Designing an antibody against a Pseudonocardia monooxygenase

The target is antibiotic biosynthesis monooxygenase from Pseudonocardia.

Target sequence: MTVIVITTLHGVTADGLREANRTQDATMQRIVEDARSKGCRHHVFAEAEDGSVVVFDEWTSREDFESFFGGQREIPDVMRAAGASATPTAASYTIIETTDSY

Starting antibody Fv, numbered sequentially along each chain: VH: EVQLVESGGGVVQPGRSLRLSCAASGFTFSSYAMHWVRQAPGKGPEWVAVIFSNGSDKHSADSVKGRFTISRDNSFNTLYLQMNSLGPEDTAVYYCARLPWVPILNYNPREYYFWGQGTLVTVSS VL: QSVLTQPPSVSGAPGQRVTISCTGSSSNNLEKNLVHWYQQLPGRAPKLLIFDTKPADSGVPDRFSGSKSGTSASLAITGLQTEDEAYYYCQSSEFSRHSFVFGGGTKVTVL

Folding the sequences together gives this model.
């Protein structure tokens, strides 16, 4: 079942993430390309009003999300460079098919 | 159903070696990081080591670093722990575990936190 | 090594409330990390009871709850029952090391 996964990056700021992206662009591109090959259909970082940073993902299944992170070694290093202070946490939502979806 | 079955425990003398195995079934073993956790008699659990799905990325607790080696065979769905230079302090039940790297807060955690039943290692003279 | 501190035992009569503390060090700030609780019956593997501060699933009796503040976490059992007699362990995660740290365990005795 296709899912939306929202992952909270504790301790990361938008500025910290932009700096990590600037210094580790090649690494971040390798990670996202690997994710696409393993079922990630959409991926974006977003910032809330209180300054917290999340990742919005669409995955072919919750299992594909979990299995991808079981194989990824480089994500923790990128997140630490962006200011991560704790283990990321996620919330998963199964997509509901409606006629107004696009 | 996810199953993790440890084997290879026993009684050994100090200074000797032992190899533990954990047979996995009910999930795609090759896609997950796997852990060993031990529990000495009357004590709380102690994390021992993790190995990532690729089999080459791995880390161990300082208490066992240089003596214990975690490994895996993804073609046989098996996790291993090679334990060298064993001492009395290594006496424990050893558990194989699948623990999430990124916890999913709005999903039943009992569906992704899995432990085996353990295998006992006793180091005594 | 990093260890979470728990009292070795607590006791209560049936129907009473008991609490079990779990205290981290300065390097294990429990406020920022998830803290889980396990119940362990004699001769069995630990079983996840509380995920962070909430019951692990709908099968966990409502009388079990968790909380945390600063370097400390707590498991509460209200309306204590004889089947609650077991060992209870807290556990935290360490993101940067892909590792876990556990408490030494607390035996709950029902009088």
């Amino acid at each position: 079942m296709t899912v939306i996964v929202i992952t909270t990056l504790h301790g990361v700021t938008a500025d910290g993430l932009r700096e990590a992206n600037r210094t580790q662009d090649a690494t971040m591109q390798r990670i996202v390309e690997d994710a696409r090959s393993k079922g990630c259909r959409h991926h974006v970082f977003a910032e809330a009003e209180d300054g917290s940073v999340v990742v919005f993902d669409e995955w072919t299944s919750r299992e594909d999300f979990e299995s991808f992170f079981g194989g990824q070694r480089e994500i923790p290093d990128v997140m630490r460079a962006a200011g991560a202070s704790a283990t990321p946490t996620a919330a998963s939502y199964t997509i509901i098919e409606t006629t107004d979806s696009y | 159903e996810v199953q993790l079955v440890e084997s290879g425990g026993g009684v050994v003398q100090p200074g000797r070696s032992l190899r533990l195995s954990c047979a996995a079934s009910g999930f795609t073993f090759s896609s997950y990081a796997m852990h060993w956790v031990r529990q000495a008699p009357g004590k709380g659990p102690e994390w021992v080591a993790v190995i990532f799905s690729n089999g080459s990325d791995k880390h161990s607790a300082d208490s066992v670093k240089g003596r214990f080696t975690i490994s895996r065979d993804n073609s046989f769905n098996t996790l291993y722990l090679q334990m060298n230079s064993l001492g009395p302090e290594d006496t424990a039940v050893y558990y194989c575990a699948r623990l999430p790297w990124v916890p999913i807060l709005n999903y039943n955690p009992r569906e992704y936190y899995f432990w085996g039943q353990g295998t006992l290692v006793t180091v005594s003279s | 090594q990093s260890v979470l501190t728990q009292p070795p035992s607590v006791s209560g009569a049936p129907g009473q409330r008991v609490t079990i503390s779990c205290t981290g060090s300065s390097s294990n700030n429990l406020e920022k990390n998830l803290v889980h609780w396990y119940q362990q019956l004699p001769g069995r593997a630990p079983k996840l009871l509380i995920f962070d501060t909430k019951p692990a699933d709908s099968g966990v009796p409502d009388r079990f709850s968790g909380s945390k503040s600063g370097t400390s976490a707590s498991l509460a059992i209200t309306g204590l029952q004889t089947e609650d007699e077991a060992y209870y362990y807290c556990q935290s995660s360490e993101f940067s090391r892909h590792s876990f740290v556990f408490g030494g365990g607390t035996k709950v005795t029902v009088l």

Every structure and binding effect described here is predicted by computation, not measured.

Does predicted binding survive heavy tryptophan 101 to tyrosine and light histidine 98 to tyrosine? The tryptophan rests against target Phe69 and Pro76; the histidine grazes target Arg73.

Result: Yes, intact, and the starting design remains the current lead. Heavy Tyr101 meets target Thr87, light Tyr98 takes over target Pro76, and light Ser96 gains a hydrogen bond to target Arg80. Gains and losses may cancel.

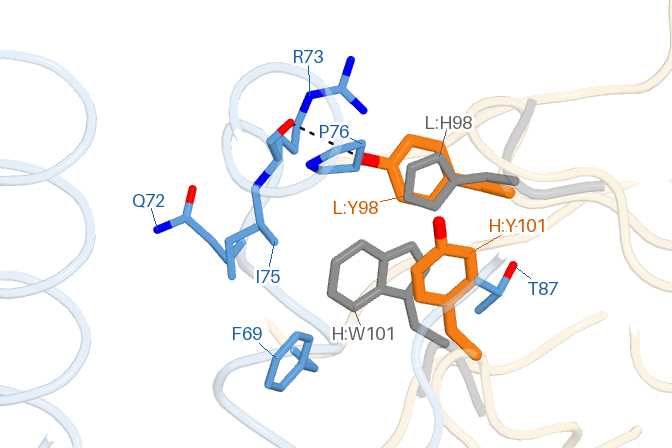
Heavy tryptophan 101 to tyrosine and light histidine 98 to tyrosine, with old side chains gray, new ones orange, and target residues including Phe69, Arg73, Pro76 and Thr87 blue. Dashes in these pictures mark polar contacts in a single prediction; some don't hold up in repeat predictions, and the text doesn't count them.

If you tried heavy leucine 105 to proline, what would you anticipate? The leucine lies against target Thr89 and forms a backbone hydrogen bond with target Ala90.

Result: A steep predicted decline, with no reliable placement on the target. Proline lacks an amide hydrogen and restricts the backbone, which probably disrupts pairing with the target's strand.

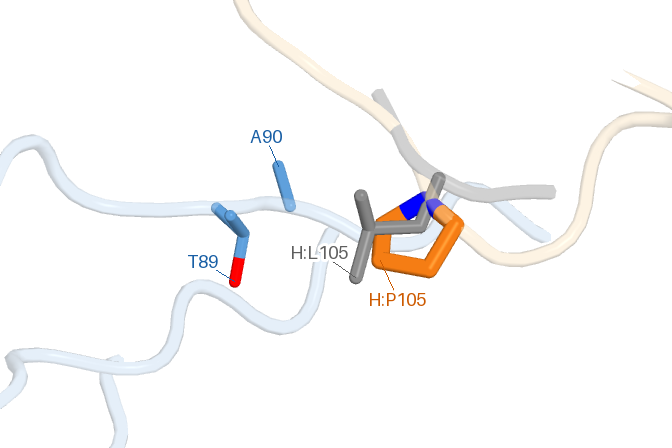
Heavy leucine 105 to proline, with target Thr89 and Ala90.

Were the binder to carry heavy tryptophan 101 to asparagine and light glutamate 94 to serine, how would it fare? The tryptophan covers target Phe69 and Pro76; the glutamate brushes target Thr87.

Result: Likely worse than the current lead. Heavy Asn101 only skims target Gly70 and Thr87, and light Ser94 makes no lasting contact. Losing the aromatic ring is a plausible cause, though neither mutation is tested alone.

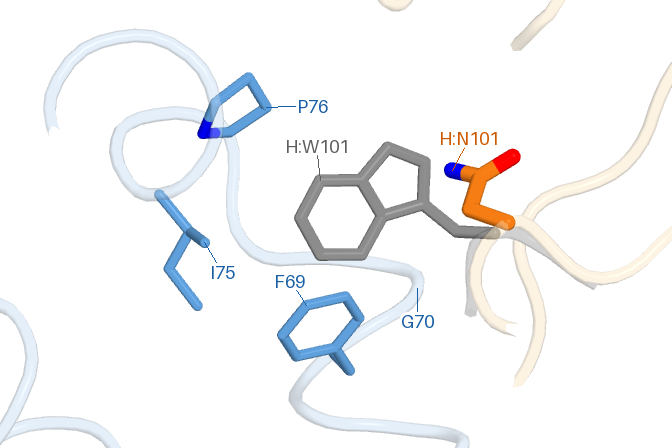
Heavy tryptophan 101 to asparagine, with target Phe69, Gly70 and Pro76.

Does predicted binding withstand heavy phenylalanine 52 to tyrosine and heavy asparagine 106 to tryptophan? The phenylalanine grazes target Gly70 and Arg73. The asparagine contacts target Ala91 and hydrogen-bonds to the backbone of target Ser92.

Result: No, it weakens sharply, and the complex cannot be modelled with confidence. Tryptophan may be too bulky to replace that hydrogen bond, but the tyrosine could also contribute.

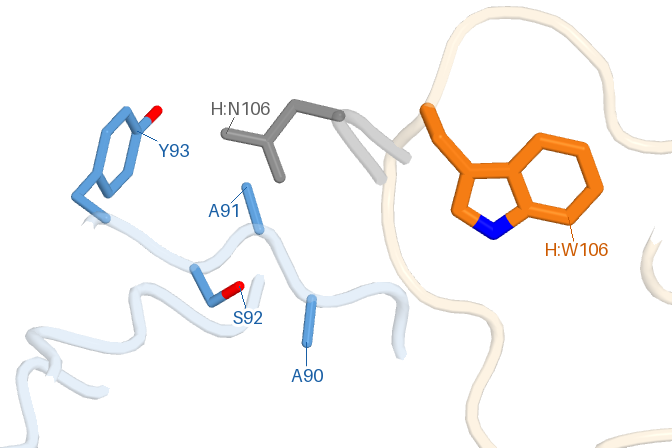
Heavy asparagine 106 to tryptophan, with target Ala91, Ser92 and Tyr93.

What would you expect from heavy valine 102 to isoleucine with heavy asparagine 106 to glycine? The valine nestles among target Phe69, Pro88 and Thr89, while the asparagine holds target Ala91 and Ser92.

Result: A large predicted decline, again without a dependable structure. Glycine removes a hydrogen-bonding side chain and may loosen the loop, making it the likelier cause.

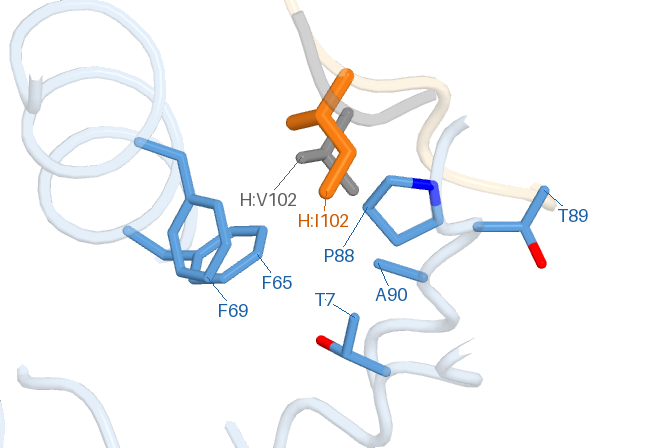
Heavy valine 102 to isoleucine, with target Phe69, Pro88 and Thr89.

How would a design carrying heavy tyrosine 112 to lysine fare? The tyrosine makes only slight contact with target Glu66.

Result: Likely far worse than the current lead, with no trustworthy binding arrangement. So slight a contact does not explain the loss; perhaps the ring supports the heavy CDR3 loop.

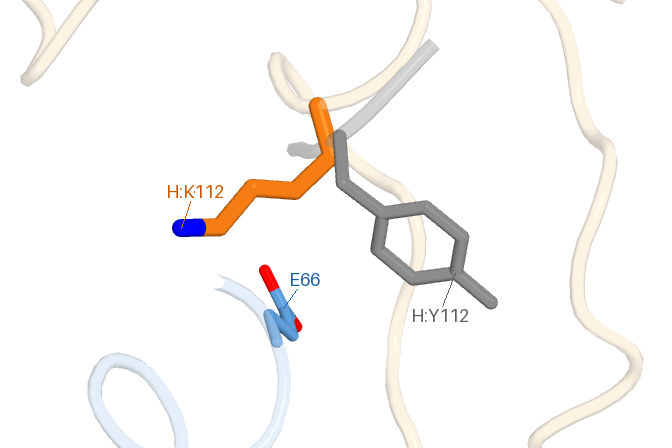
Heavy tyrosine 112 to lysine near target Glu66, with the variant overlaid on the earlier design's pose.

Does predicted binding survive light histidine 98 to glycine? The histidine just reaches target Arg73.

Result: Yes, intact, though the current lead stays unchanged. Glycine makes no persistent target contact, so this side chain appears to contribute little here.

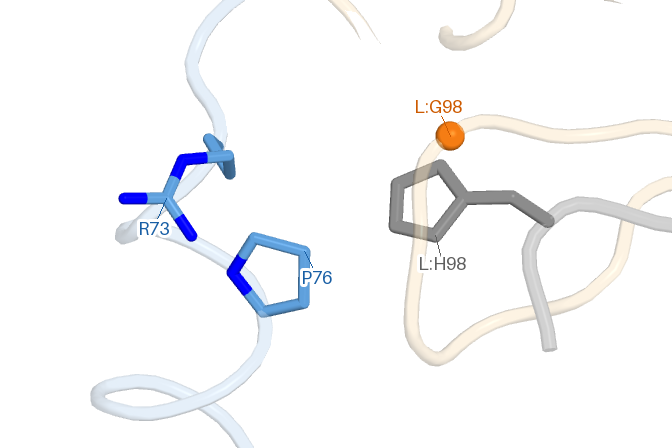
Light histidine 98 to glycine, with target Arg73 and Pro76.

If you tried heavy valine 102 to isoleucine with light serine 96 to phenylalanine, what would you anticipate? The valine contacts target Phe69, Pro88 and Thr89; the serine brushes target Arg80.

Result: A predicted improvement, and this design becomes the current lead. Heavy Ile102 keeps the valine's partners, light Phe96 spreads across target Pro76, Arg80 and Ala84, and light Ser93 gains a hydrogen bond to target Thr87. Burying more nonpolar surface probably helps, but the credit cannot be divided between the mutations.

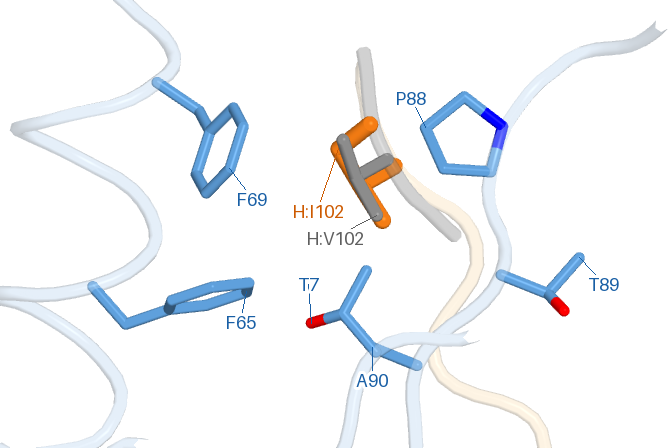
Heavy valine 102 to isoleucine, with target Phe65, Phe69, Pro88 and Thr89.

Were the binder to carry heavy tyrosine 107 to asparagine and light asparagine 33 to glutamine, how would it compare? The tyrosine hydrogen-bonds to target Arg62 and lies against it and target Ser92. The asparagine contacts target Ala86 and hydrogen-bonds to target Thr87, backbone included.

Result: Likely far worse than the current lead. Heavy Asn107 scarcely reaches target Arg62, and light Gln33 retains only hydrogen bonding to target Thr87, without the backbone link. Either loss could matter.

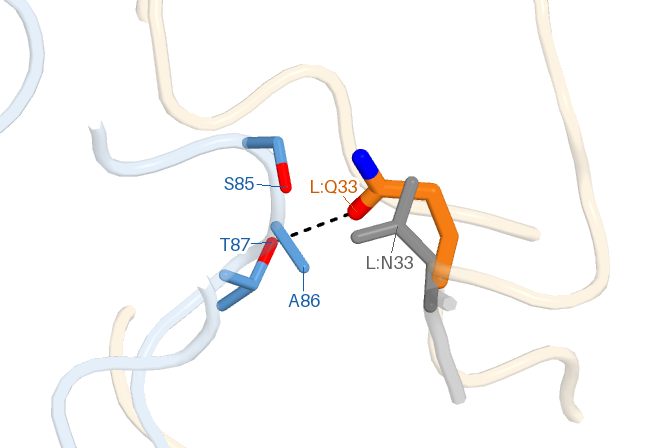
Light asparagine 33 to glutamine, with target Ser85, Ala86 and Thr87.

Does predicted binding hold after heavy phenylalanine 52 to tyrosine and heavy leucine 105 to proline? The phenylalanine now rests on target Gly70; the leucine contacts target Thr89 and pairs with the backbone of target Ala90.

Result: No, it weakens greatly, and the binder shifts position. Heavy Tyr52 has no stable contact, heavy Pro105 merely grazes target Ala91, and heavy Tyr107 loses its hydrogen bond to target Arg62. Given its earlier effect, proline may suffice to explain this.

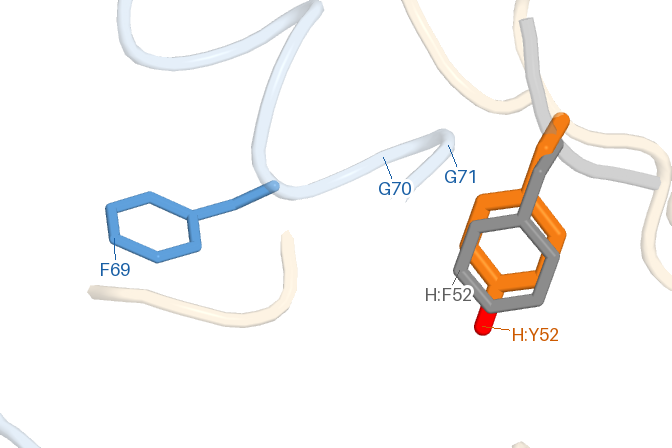
Heavy phenylalanine 52 to tyrosine, with target Phe69, Gly70 and Gly71.

What would you expect from heavy leucine 105 to proline alone in the current lead? The leucine's partners are still target Thr89 and Ala90.

Result: A large predicted decline. The backbone bond to target Ala90 disappears, as do heavy Tyr107's bond to target Arg62 and light Asn33's to the target Thr87 backbone. New light-chain contacts apparently cannot make up for the broken strand pairing.

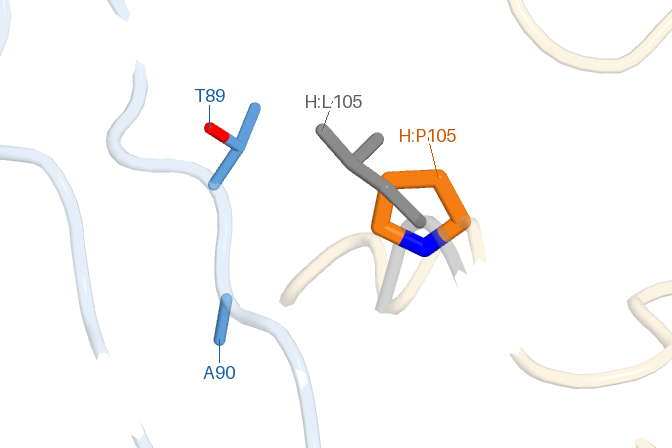
Heavy leucine 105 to proline, beside target Thr89 and Ala90.

How would the binder fare with heavy tyrosine 32 to arginine? The tyrosine leans against target Glu66.

Result: Likely worse than the current lead. Heavy Arg32 forms a salt bridge with target Glu66 but also approaches target Arg62, and light Asn33 loses a hydrogen bond to target Thr87. Repulsion between the arginines may outweigh the new attraction.

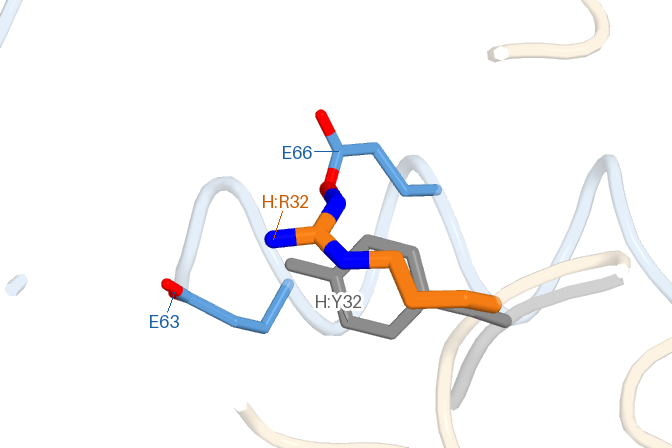
Heavy tyrosine 32 to arginine, with target Glu63 and Glu66.

Does predicted binding survive heavy asparagine 106 to glycine alone? The asparagine touches target Ala91 and hydrogen-bonds to the target Ser92 backbone.

Result: No, it weakens sharply. Glycine holds neither partner, and neighboring heavy Leu105 loses target Thr89. Asparagine's small polar side chain seems to secure the loop along the strand, a job that neither glycine nor tryptophan appears able to do.

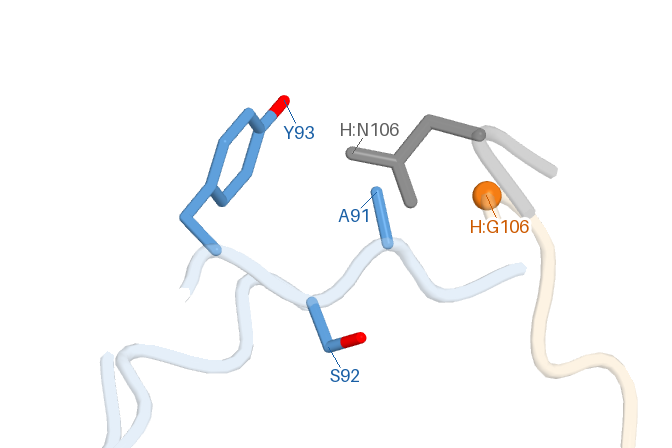
Heavy asparagine 106 to glycine, with target Ala91, Ser92 and Tyr93.

If you tried light asparagine 33 to glutamate, what would you anticipate? The asparagine contacts target Ala86 and hydrogen-bonds to target Thr87, including its backbone.

Result: A predicted improvement, making this design the current lead. Light Glu33 preserves those interactions and also fits against target Thr87, although light Ser93 loses its bond there. Glutamate's charged carboxylate may accept hydrogen bonds more strongly than the neutral amide of asparagine or glutamine.

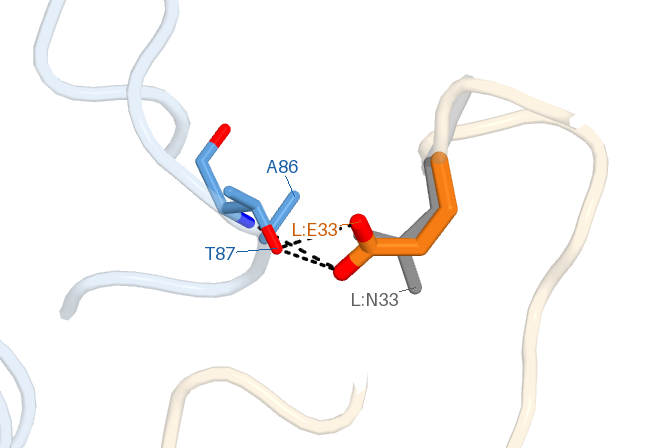
Light asparagine 33 to glutamate, with target Ala86 and Thr87.

Were the binder to carry heavy leucine 105 to glycine and heavy tyrosine 107 to serine, how would it fare? The leucine engages target Thr89 and Ala90; the tyrosine lies along target Arg62 and hydrogen-bonds to it.

Result: Likely far worse than the current lead. Heavy Gly105 keeps the backbone bond to target Ala90 but loses target Thr89, while heavy Ser107 hardly reaches target Arg62. Heavy-chain contacts with target Gly70 and Gln72 also drop away. Backbone pairing seems insufficient without at least one of these larger side chains.

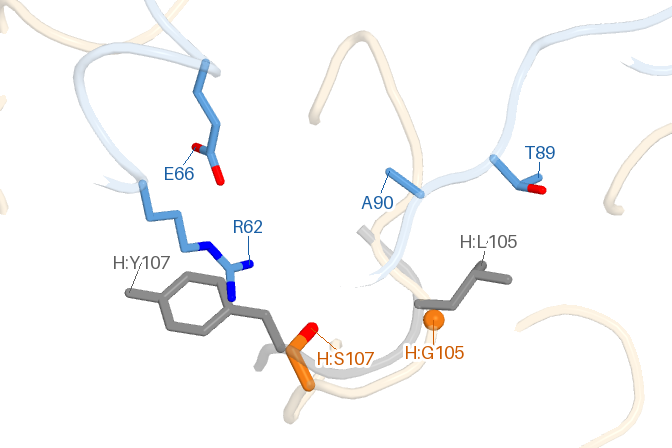
Heavy leucine 105 to glycine and heavy tyrosine 107 to serine, with target Arg62, Thr89 and Ala90.

Does predicted binding withstand heavy isoleucine 102 to leucine and light lysine 32 to leucine? The isoleucine sits among target Phe69, Pro88 and Thr89; the lysine skims target Ser85 and Ala86.

Result: No, it weakens greatly. Heavy Leu102 adds target Phe65 and Ala90, and light Leu32 remains peripheral, but heavy Arg98 loses its salt bridge to target Glu66, and heavy Tyr32 and Ala33 lose contacts too. Different branching at heavy 102 may displace the loops, though the light mutation could contribute.

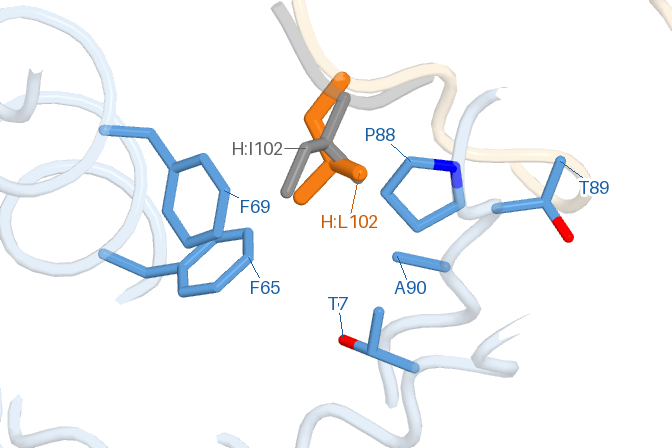
Heavy isoleucine 102 to leucine, with target Phe65, Phe69, Pro88, Thr89 and Ala90.

What would you expect from light phenylalanine 95 to tryptophan? The phenylalanine contacts target Pro76, Met79, Thr87 and Pro88.

Result: A predicted decline. Tryptophan keeps these partners and adds target Ile75, but heavy Arg98 loses its salt bridge to target Glu66 and heavy Ser53 a hydrogen bond to target Gly70. The larger ring may nudge the heavy chain away.

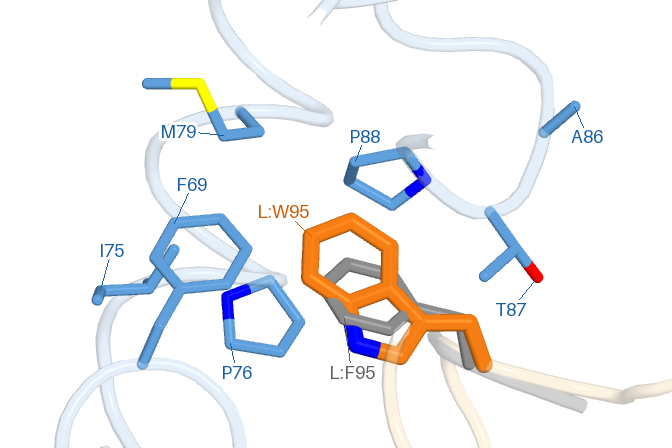
Light phenylalanine 95 to tryptophan, with target Ile75, Pro76, Met79, Thr87 and Pro88.

The best design carries heavy valine 102 to isoleucine, light serine 96 to phenylalanine and light asparagine 33 to glutamate. It is predicted to bind far better than the starting design, and its interface is modelled with confidence.

Final sequence: VH: EVQLVESGGGVVQPGRSLRLSCAASGFTFSSYAMHWVRQAPGKGPEWVAVIFSNGSDKHSADSVKGRFTISRDNSFNTLYLQMNSLGPEDTAVYYCARLPWIPILNYNPREYYFWGQGTLVTVSS VL: QSVLTQPPSVSGAPGQRVTISCTGSSSNNLEKELVHWYQQLPGRAPKLLIFDTKPADSGVPDRFSGSKSGTSASLAITGLQTEDEAYYYCQSSEFFRHSFVFGGGTKVTVL

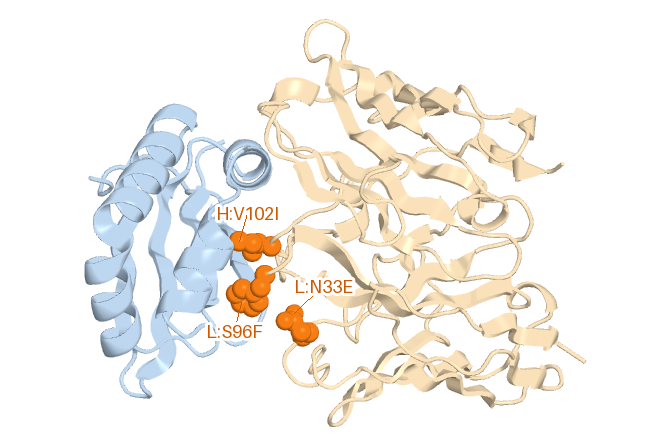
The whole final complex, with the target pale blue, the binder pale orange, and side chains that differ from the start as orange spheres.

The predictions favor a heavy CDR3 that runs along the target's strand from Thr89 to Ser92, with backbone bonds from heavy Pro103 and Leu105 and a small polar asparagine at heavy 106. Beside it, they favor isoleucine or valine at heavy 102, an aromatic ring at heavy 101, tyrosine at heavy 107 against target Arg62, and tyrosine at heavy 112. On the light chain, they favor phenylalanines at 95 and 96 around target Pro76, and glutamate at 33 bonding to target Thr87.

They disfavor proline at heavy 105, glycine at heavy 106, positive charge at heavy 32 or 112, and extra bulk at light 95. An added contact is not expected to help if it costs established ones, such as those to target Glu66 and Gly70.